Student: The target is a helix-turn-helix domain-containing protein from Pseudomonas.

Target sequence: QPKKGGLGSMHRLGELRHDEMTVAQNIRKAREAKGYTQDEAAARCGISLSMWKKYESGTNLPTADKIANLASGLGVSADEIIFESDQRSVPAELVALFKEITRLPEQDQAEIRRALKGHLMILHQQYM

Starting binder: SLAGMTRRERLERRAEEEVERRLRESGASPRAVELYLPVVRLFSKALGDREYFREMVRFALERFFGIPVEEAQ

Predicted starting complex, target first:
Amino acid sequence: QPKKGGLGSMHRLGELRHDEMTVAQNIRKAREAKGYTQDEAAARCGISLSMWKKYESGTNLPTADKIANLASGLGVSADEIIFESDQRSVPAELVALFKEITRLPEQDQAEIRRALKGHLMILHQQYM
Amino acid sequence: SLAGMTRRERLERRAEEEVERRLRESGASPRAVELYLPVVRLFSKALGDREYFREMVRFALERFFGIPVEEAQ
Repeated sequence: QPKKGGLGSMHRLGELRHDEMTVAQNIRKAREAKGYTQDEAAARCGISLSMWKKYESGTNLPTADKIANLASGLGVSADEIIFESDQRSVPAELVALFKEITRLPEQDQAEIRRALKGHLMILHQQYM
Repeated sequence: SLAGMTRRERLERRAEEEVERRLRESGASPRAVELYLPVVRLFSKALGDREYFREMVRFALERFFGIPVEEAQ
């Protein structure tokens, strides 16, 4: 039997924190890049305007089949909707460096962990 | 400095030199120092953007230490 009310999704907010905002930002960026209004984008993707607004606000996370519809209607790949841009969050260079660091002997890794903590504390204190 | 470096650039270089010195004094291998110096430079470049800096710290803790920052208690 179909549910009337919308309060059943409240506990998902605490478990899907950054993924919902990442997807929401990517959907908005893709729509704005095409010059679509929310109405036009929703129509192209086969999604109601009400639900579109929930996706762009981060209130709801689209299911996998809805992500495929979004990608098709907005003319982007699903990866562009799902994944955060590494340019703003974490540089690919940092990822590669940490990958190499995890291959070092544990003693070296321990010294780097200590140095990182000390480095961050010094930089934080010098923010005057 | 008469080299034309800004005050920020001078502070960044001094911080880099200090980290290298501390690592060598702690007995870290030359390879560890070589890999970590570019990490220091990336964090230094992020220093002017507090939100970005915090995201880089979160990544390092989760991926390098294996413990999410919010769950470390």

Tutor: All the structures and binding effects discussed here are computed predictions, not measurements.

Student: What do L23F, V39I and E55Q do to the binder?

Tutor: Predicted binding is about the same, so the starting design stays. In the binder's first helix, Phe23 keeps leucine's contact with target Glu111 and adds Ile112 and Ala115. In its second, Ile39 adds target Leu116 to the Leu94, Leu97 and Phe98 that valine meets. Position 55, in the third, only grazes the target either way. The extra contacts bring no evident net gain.

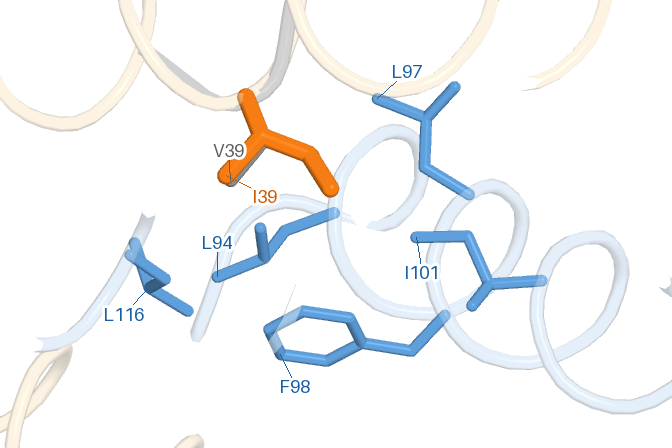
V39I near target Leu94, Phe98 and Leu116, with the old binder laid onto the new pose, the old side chain gray, the new orange and target residues blue. Dashes in these pictures mark polar contacts in a single prediction; the discussion ignores those that don't recur across predictions.

Student: What about F59T?

Tutor: It is predicted to strengthen binding and is carried forward. Phe59, in the binder's third helix, lies against target Val90, Leu94, Val95 and Phe98, while threonine touches only Val90. Lost contacts do not explain a gain, but the ring may crowd this patch.

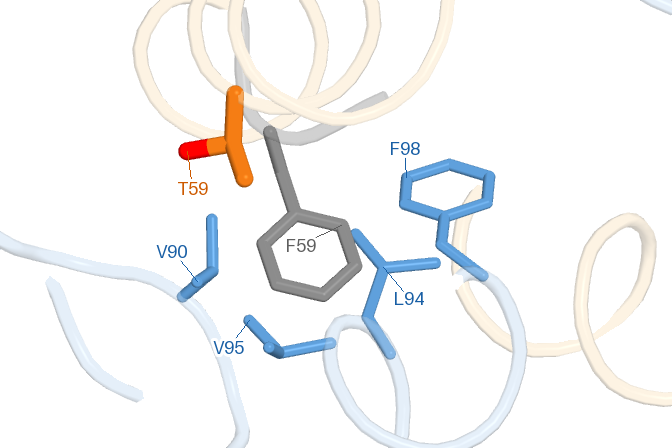
F59T beside target Val90, Leu94, Val95 and Phe98.

Student: And V39L with A72M?

Tutor: That variant ranks far worse, and its placement on the target is uncertain. Binder Val39 sits among target Leu94, Leu97 and Phe98, whereas binder Ala72, in the tail, has no lasting contact. Leucine may be the wrong shape for a site that appears to accept the beta-branched valine and isoleucine, though neither substitution is tested alone.

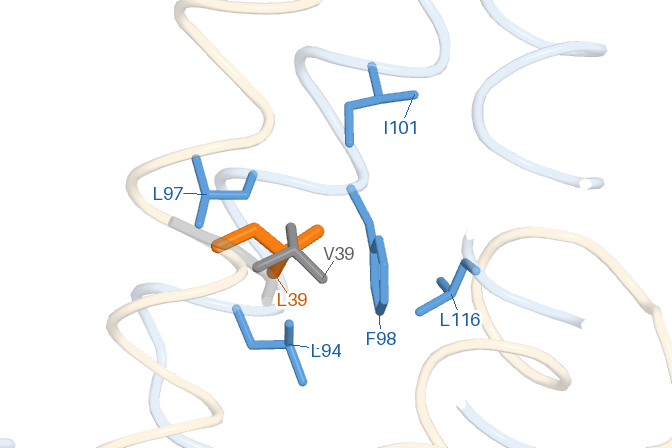
V39L laid onto the earlier pose, near target Leu94, Leu97 and Phe98.

Student: How do A32N, Y52I and V57I fare?

Tutor: Predicted affinity is much lower, with no reliable bound structure. In the best design so far, Ala32 fits against target Asp108 and Ile112, Tyr52 rests on target Pro91, and Val57 brushes target Leu120. Asparagine might be too large for alanine's place, but any of the three could be responsible.

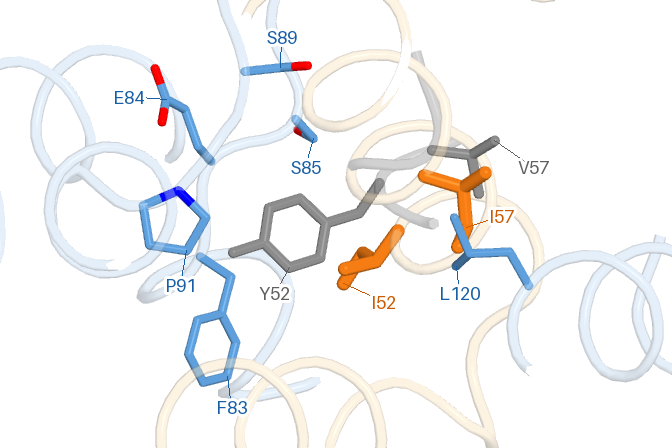
Y52I and V57I laid onto the earlier pose, near target Ser89, Pro91 and Leu120.

Student: What happens with A32K and L42Q?

Tutor: They are predicted to weaken binding greatly, and the new contacts cannot be assigned. Both lie in the binder's second helix. Lysine replaces a small side chain beside target Asp108 and Ile112, and glutamine replaces a leucine against target Glu93 and Leu94. Crowding and lost hydrophobic packing are both plausible causes.

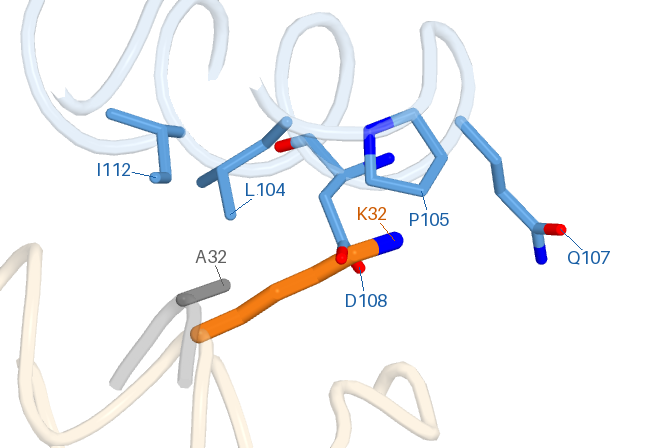
A32K laid onto the earlier pose, near target Leu104, Asp108 and Ile112.

Student: And S44Y with E55N?

Tutor: This variant ranks better and becomes the best design so far. Binder Ser44 has no consistent partner, but Tyr44 reaches from the second helix to target His119 and Leu123, hydrogen bonding to the histidine. Binder position 55 stays marginal. The pose shifts, and binder Phe64 loses target Ile112, Arg113 and Leu116. Tyrosine's ring and hydroxyl offer a likely explanation, though the gain belongs to the pair.

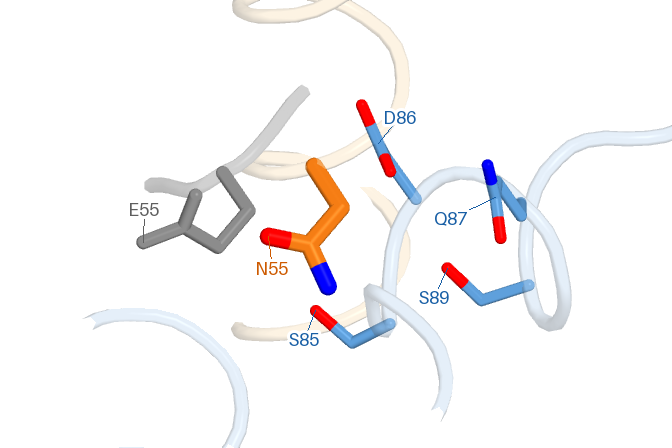
E55N near target Ser85, Asp86, Gln87 and Ser89.

Student: What do L47P and Y52I give?

Tutor: Much weaker predicted binding, without a trustworthy pose. Binder Leu47 meets target Leu123, and binder Tyr52 meets target Pro91. Proline lacks a backbone amide hydrogen and could distort the second helix, but Y52I also appears in an earlier poorly ranked variant.

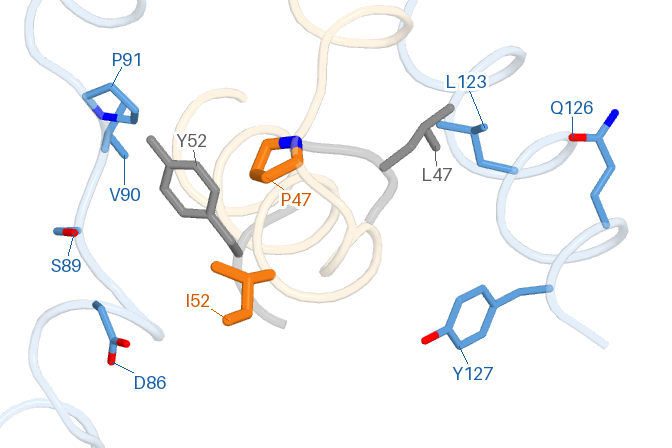
Y52I and L47P with target Val90, Pro91, Leu123 and Tyr127.

Student: How about P38K with Y52V?

Tutor: Predicted affinity hardly changes, and neither is kept. Binder Lys38 touches target Leu97 as proline does, while Val52 only skims target Ser89 and Pro91. Binder Tyr36 gains a hydrogen bond to the backbone of target Ala115. The ring at 52 appears dispensable here.

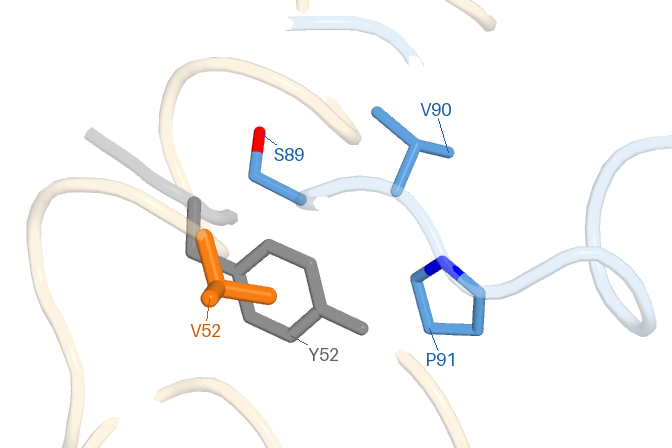
Y52V beside target Ser89, Val90 and Pro91.

Student: And Y36A, Y52V and T59I together?

Tutor: The variant is predicted to bind better, and all three are carried forward. Binder Tyr36 contacts target Ile112, Ala115 and Leu116 and hydrogen bonds to the Leu116 backbone; alanine keeps only Ile112. Binder Val52 trades target Pro91 for Gln87 and Val90, while Ile59 trades target Val90 for Pro91. The binder resettles, bringing its Ala15 onto target His119 and its Leu23 and Ala32 onto target Ile112. Removing bulk may let the helices sit closer, but no single substitution can be credited.

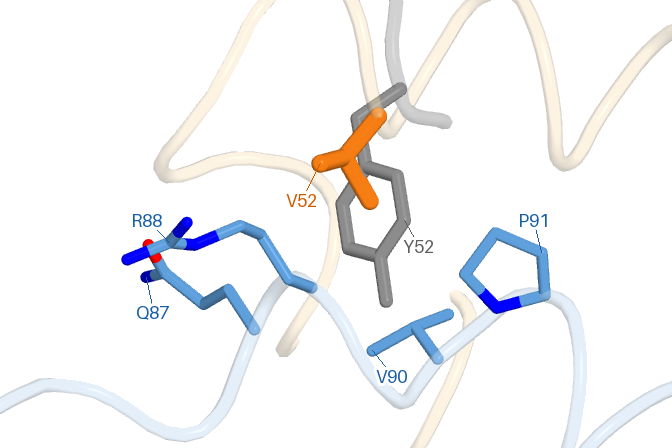
Y52V near target Gln87, Val90 and Pro91, with the old binder laid onto the new pose.

Student: What does F43A do?

Tutor: It ranks far worse. Phe43, in the binder's second helix, nestles against target Leu116, Leu120 and Leu123, while alanine scarcely reaches the last two. Binder Tyr44 and Ala15 also lose target His119, although Val19 gains it. This lone substitution suggests that the leucine patch needs a large hydrophobic partner.

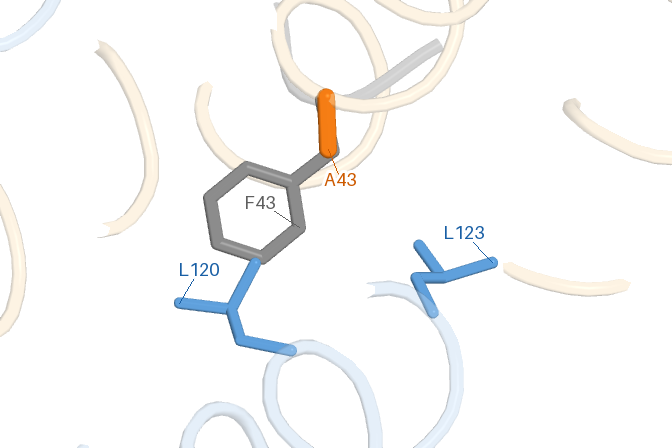
F43A near target Leu120 and Leu123, with the old binder laid onto the new pose.

Student: And L42E?

Tutor: Predicted binding is weaker. Binder Leu42 lies against target Val90, Glu93 and Leu94. Glutamate retains Leu94 but puts a negative charge near Glu93, which probably repels it. The pose moves, and binder Phe43 exchanges target Leu116 and Leu123 for Leu94.

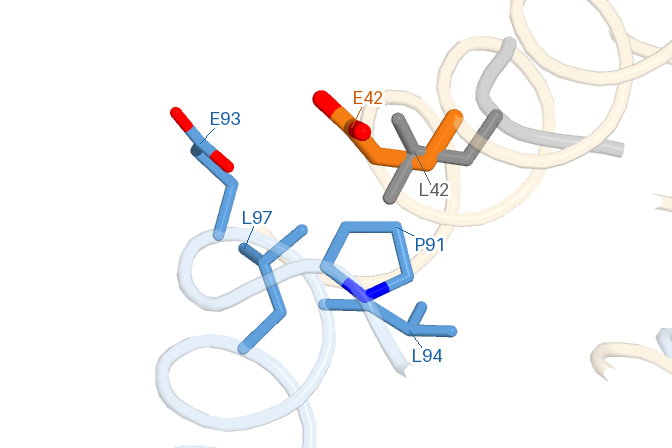
L42E near target Glu93 and Leu94, with the old binder laid onto the new pose.

Student: What about N55E?

Tutor: It ranks about the same, so Asn55 stays. Glutamate rests on target Pro91, which asparagine only brushes, while binder Phe43 changes partners and Tyr44 loses its hydrogen bond to target His119. Gains and losses may cancel at this peripheral position.

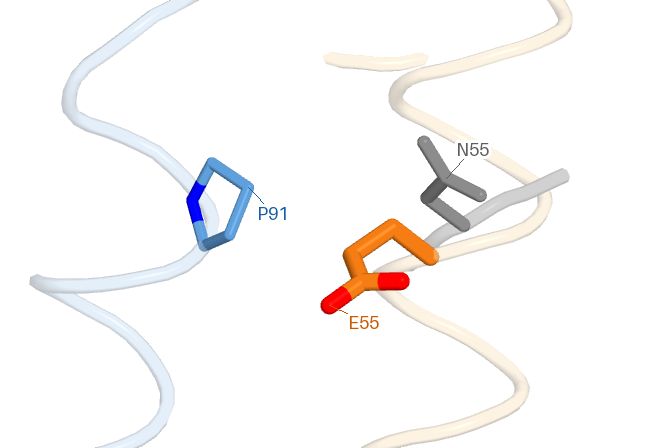
N55E beside target Pro91.

Student: How do F53Y and F65L compare?

Tutor: They are predicted to weaken binding sharply. Both are in the binder's third helix. As the pose shifts, Tyr53 keeps target Leu123 but swaps His124 for Tyr127. Binder Phe65 spans target Arg113, Leu116 and Lys117, whereas leucine reaches only Arg113. Losing that broad ring could be costly, as could accommodating the new hydroxyl at 53.

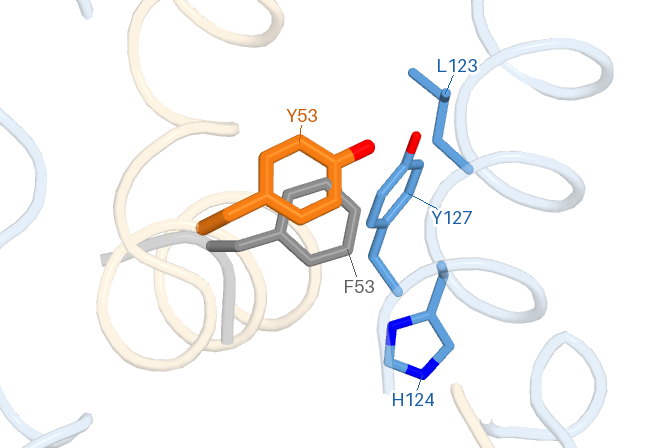
F53Y near target Leu123, His124 and Tyr127, with the old binder laid onto the new pose.

Student: And F43V, V52I and I59W?

Tutor: Predicted affinity is lower. Binder Val43 keeps only Leu120 of the target's leucine patch, and Ile52 leaves target Gln87 and Val90 to graze Ser89. Binder Trp59 moves from target Pro91 to Val90, Leu94, Val95 and Phe98, the surface Phe59 covers in the starting design. In the shifted pose, binder Tyr44 loses target His119. Too little bulk at 43 and too much at 59 would both fit the single substitutions.

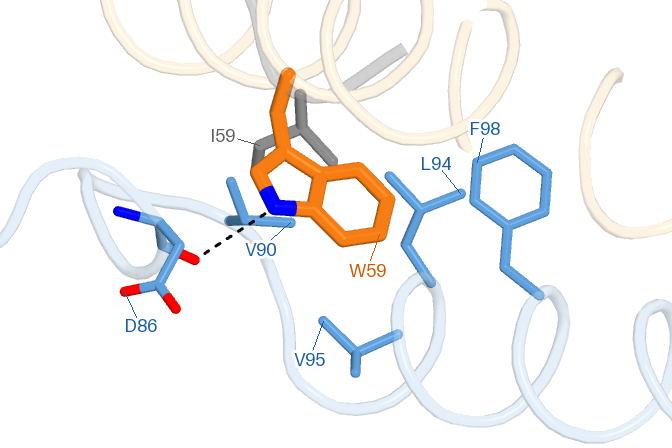
I59W near target Val90, Leu94, Val95 and Phe98, with the old binder laid onto the new pose.

Student: What happens with T6S and I59T?

Tutor: This variant is predicted to bind worse. Thr6, in a binder loop, touches target Lys34, while serine finds no stable partner. Binder Thr59 meets target Val90 instead of Pro91, and Phe43 loses target Leu116 and Leu123. Isoleucine may suit this nonpolar spot better than threonine, though T6S could also contribute.

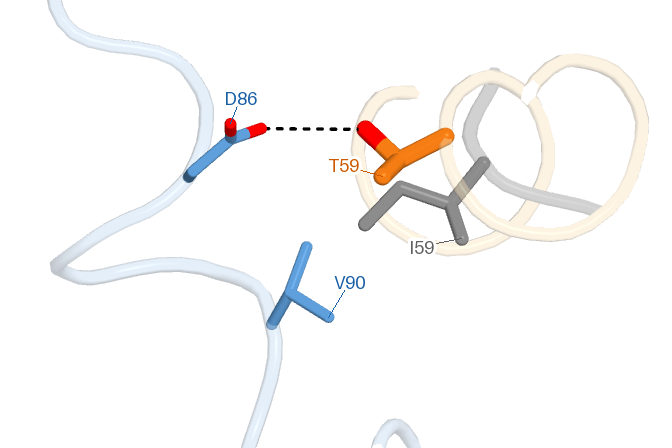
I59T near target Asp86 and Val90, with the old binder laid onto the new pose.

Student: And A32M, A36W and M56Y?

Tutor: The variant ranks far worse, with no dependable bound arrangement. Beforehand, binder Ala32 and Ala36 both sit against target Ile112, and Met56 against target Val90. Every substitution adds bulk, so crowding is a reasonable guess.

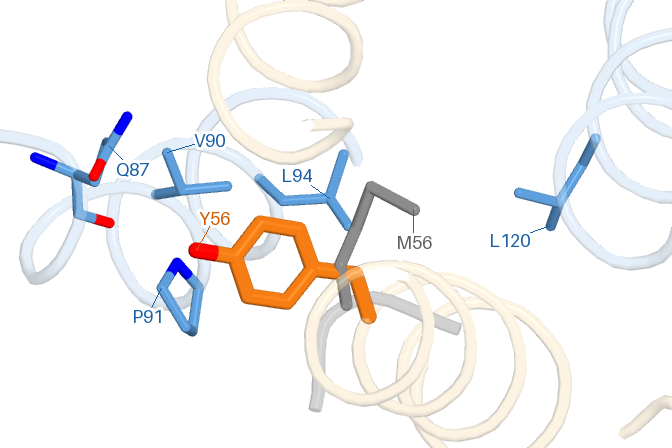
M56Y laid onto the earlier pose, near target Val90, Pro91 and Leu94.

Student: Which design is best overall?

Tutor: The one carrying Y36A, S44Y, Y52V, E55N and F59I relative to the start. It is predicted to bind far better than the starting design, and its interface is modelled with confidence.

Its sequence: SLAGMTRRERLERRAEEEVERRLRESGASPRAVELALPVVRLFYKALGDREVFRNMVRIALERFFGIPVEEAQ

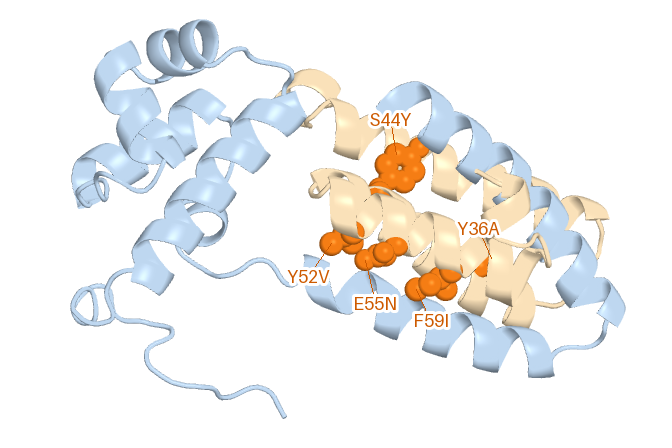
The whole final complex, with the target pale blue, the binder pale orange and side chains that differ from the start as orange spheres.

Student: So what does this target want from a binder?

Tutor: The predictions favor a hydrophobic face with bulk in the proper places. The clearest case is binder Phe43, a large ring against target Leu116, Leu120 and Leu123. Binder Leu42 is preferred to an acid beside target Glu93, and position 59 does better with a compact side chain, such as isoleucine on target Pro91, than with an aromatic one. Binder position 55 seems tolerant of several polar residues.

Less directly, combined substitutions favor alanines at binder positions 32 and 36 against target Ile112, a beta-branched residue at 39 near target Leu94 and Phe98, Tyr44 hydrogen bonding to target His119, and Val52 beside target Val90. They also support keeping binder Phe53 on target Leu123 and His124, and Phe65 across target Arg113, Leu116 and Lys117.

In the binder, the predictions argue against shrinking 43, a negative charge at 42 and a large ring at 59, and more tentatively against enlarging 32, leucine at 39, proline at 47 and isoleucine at 52.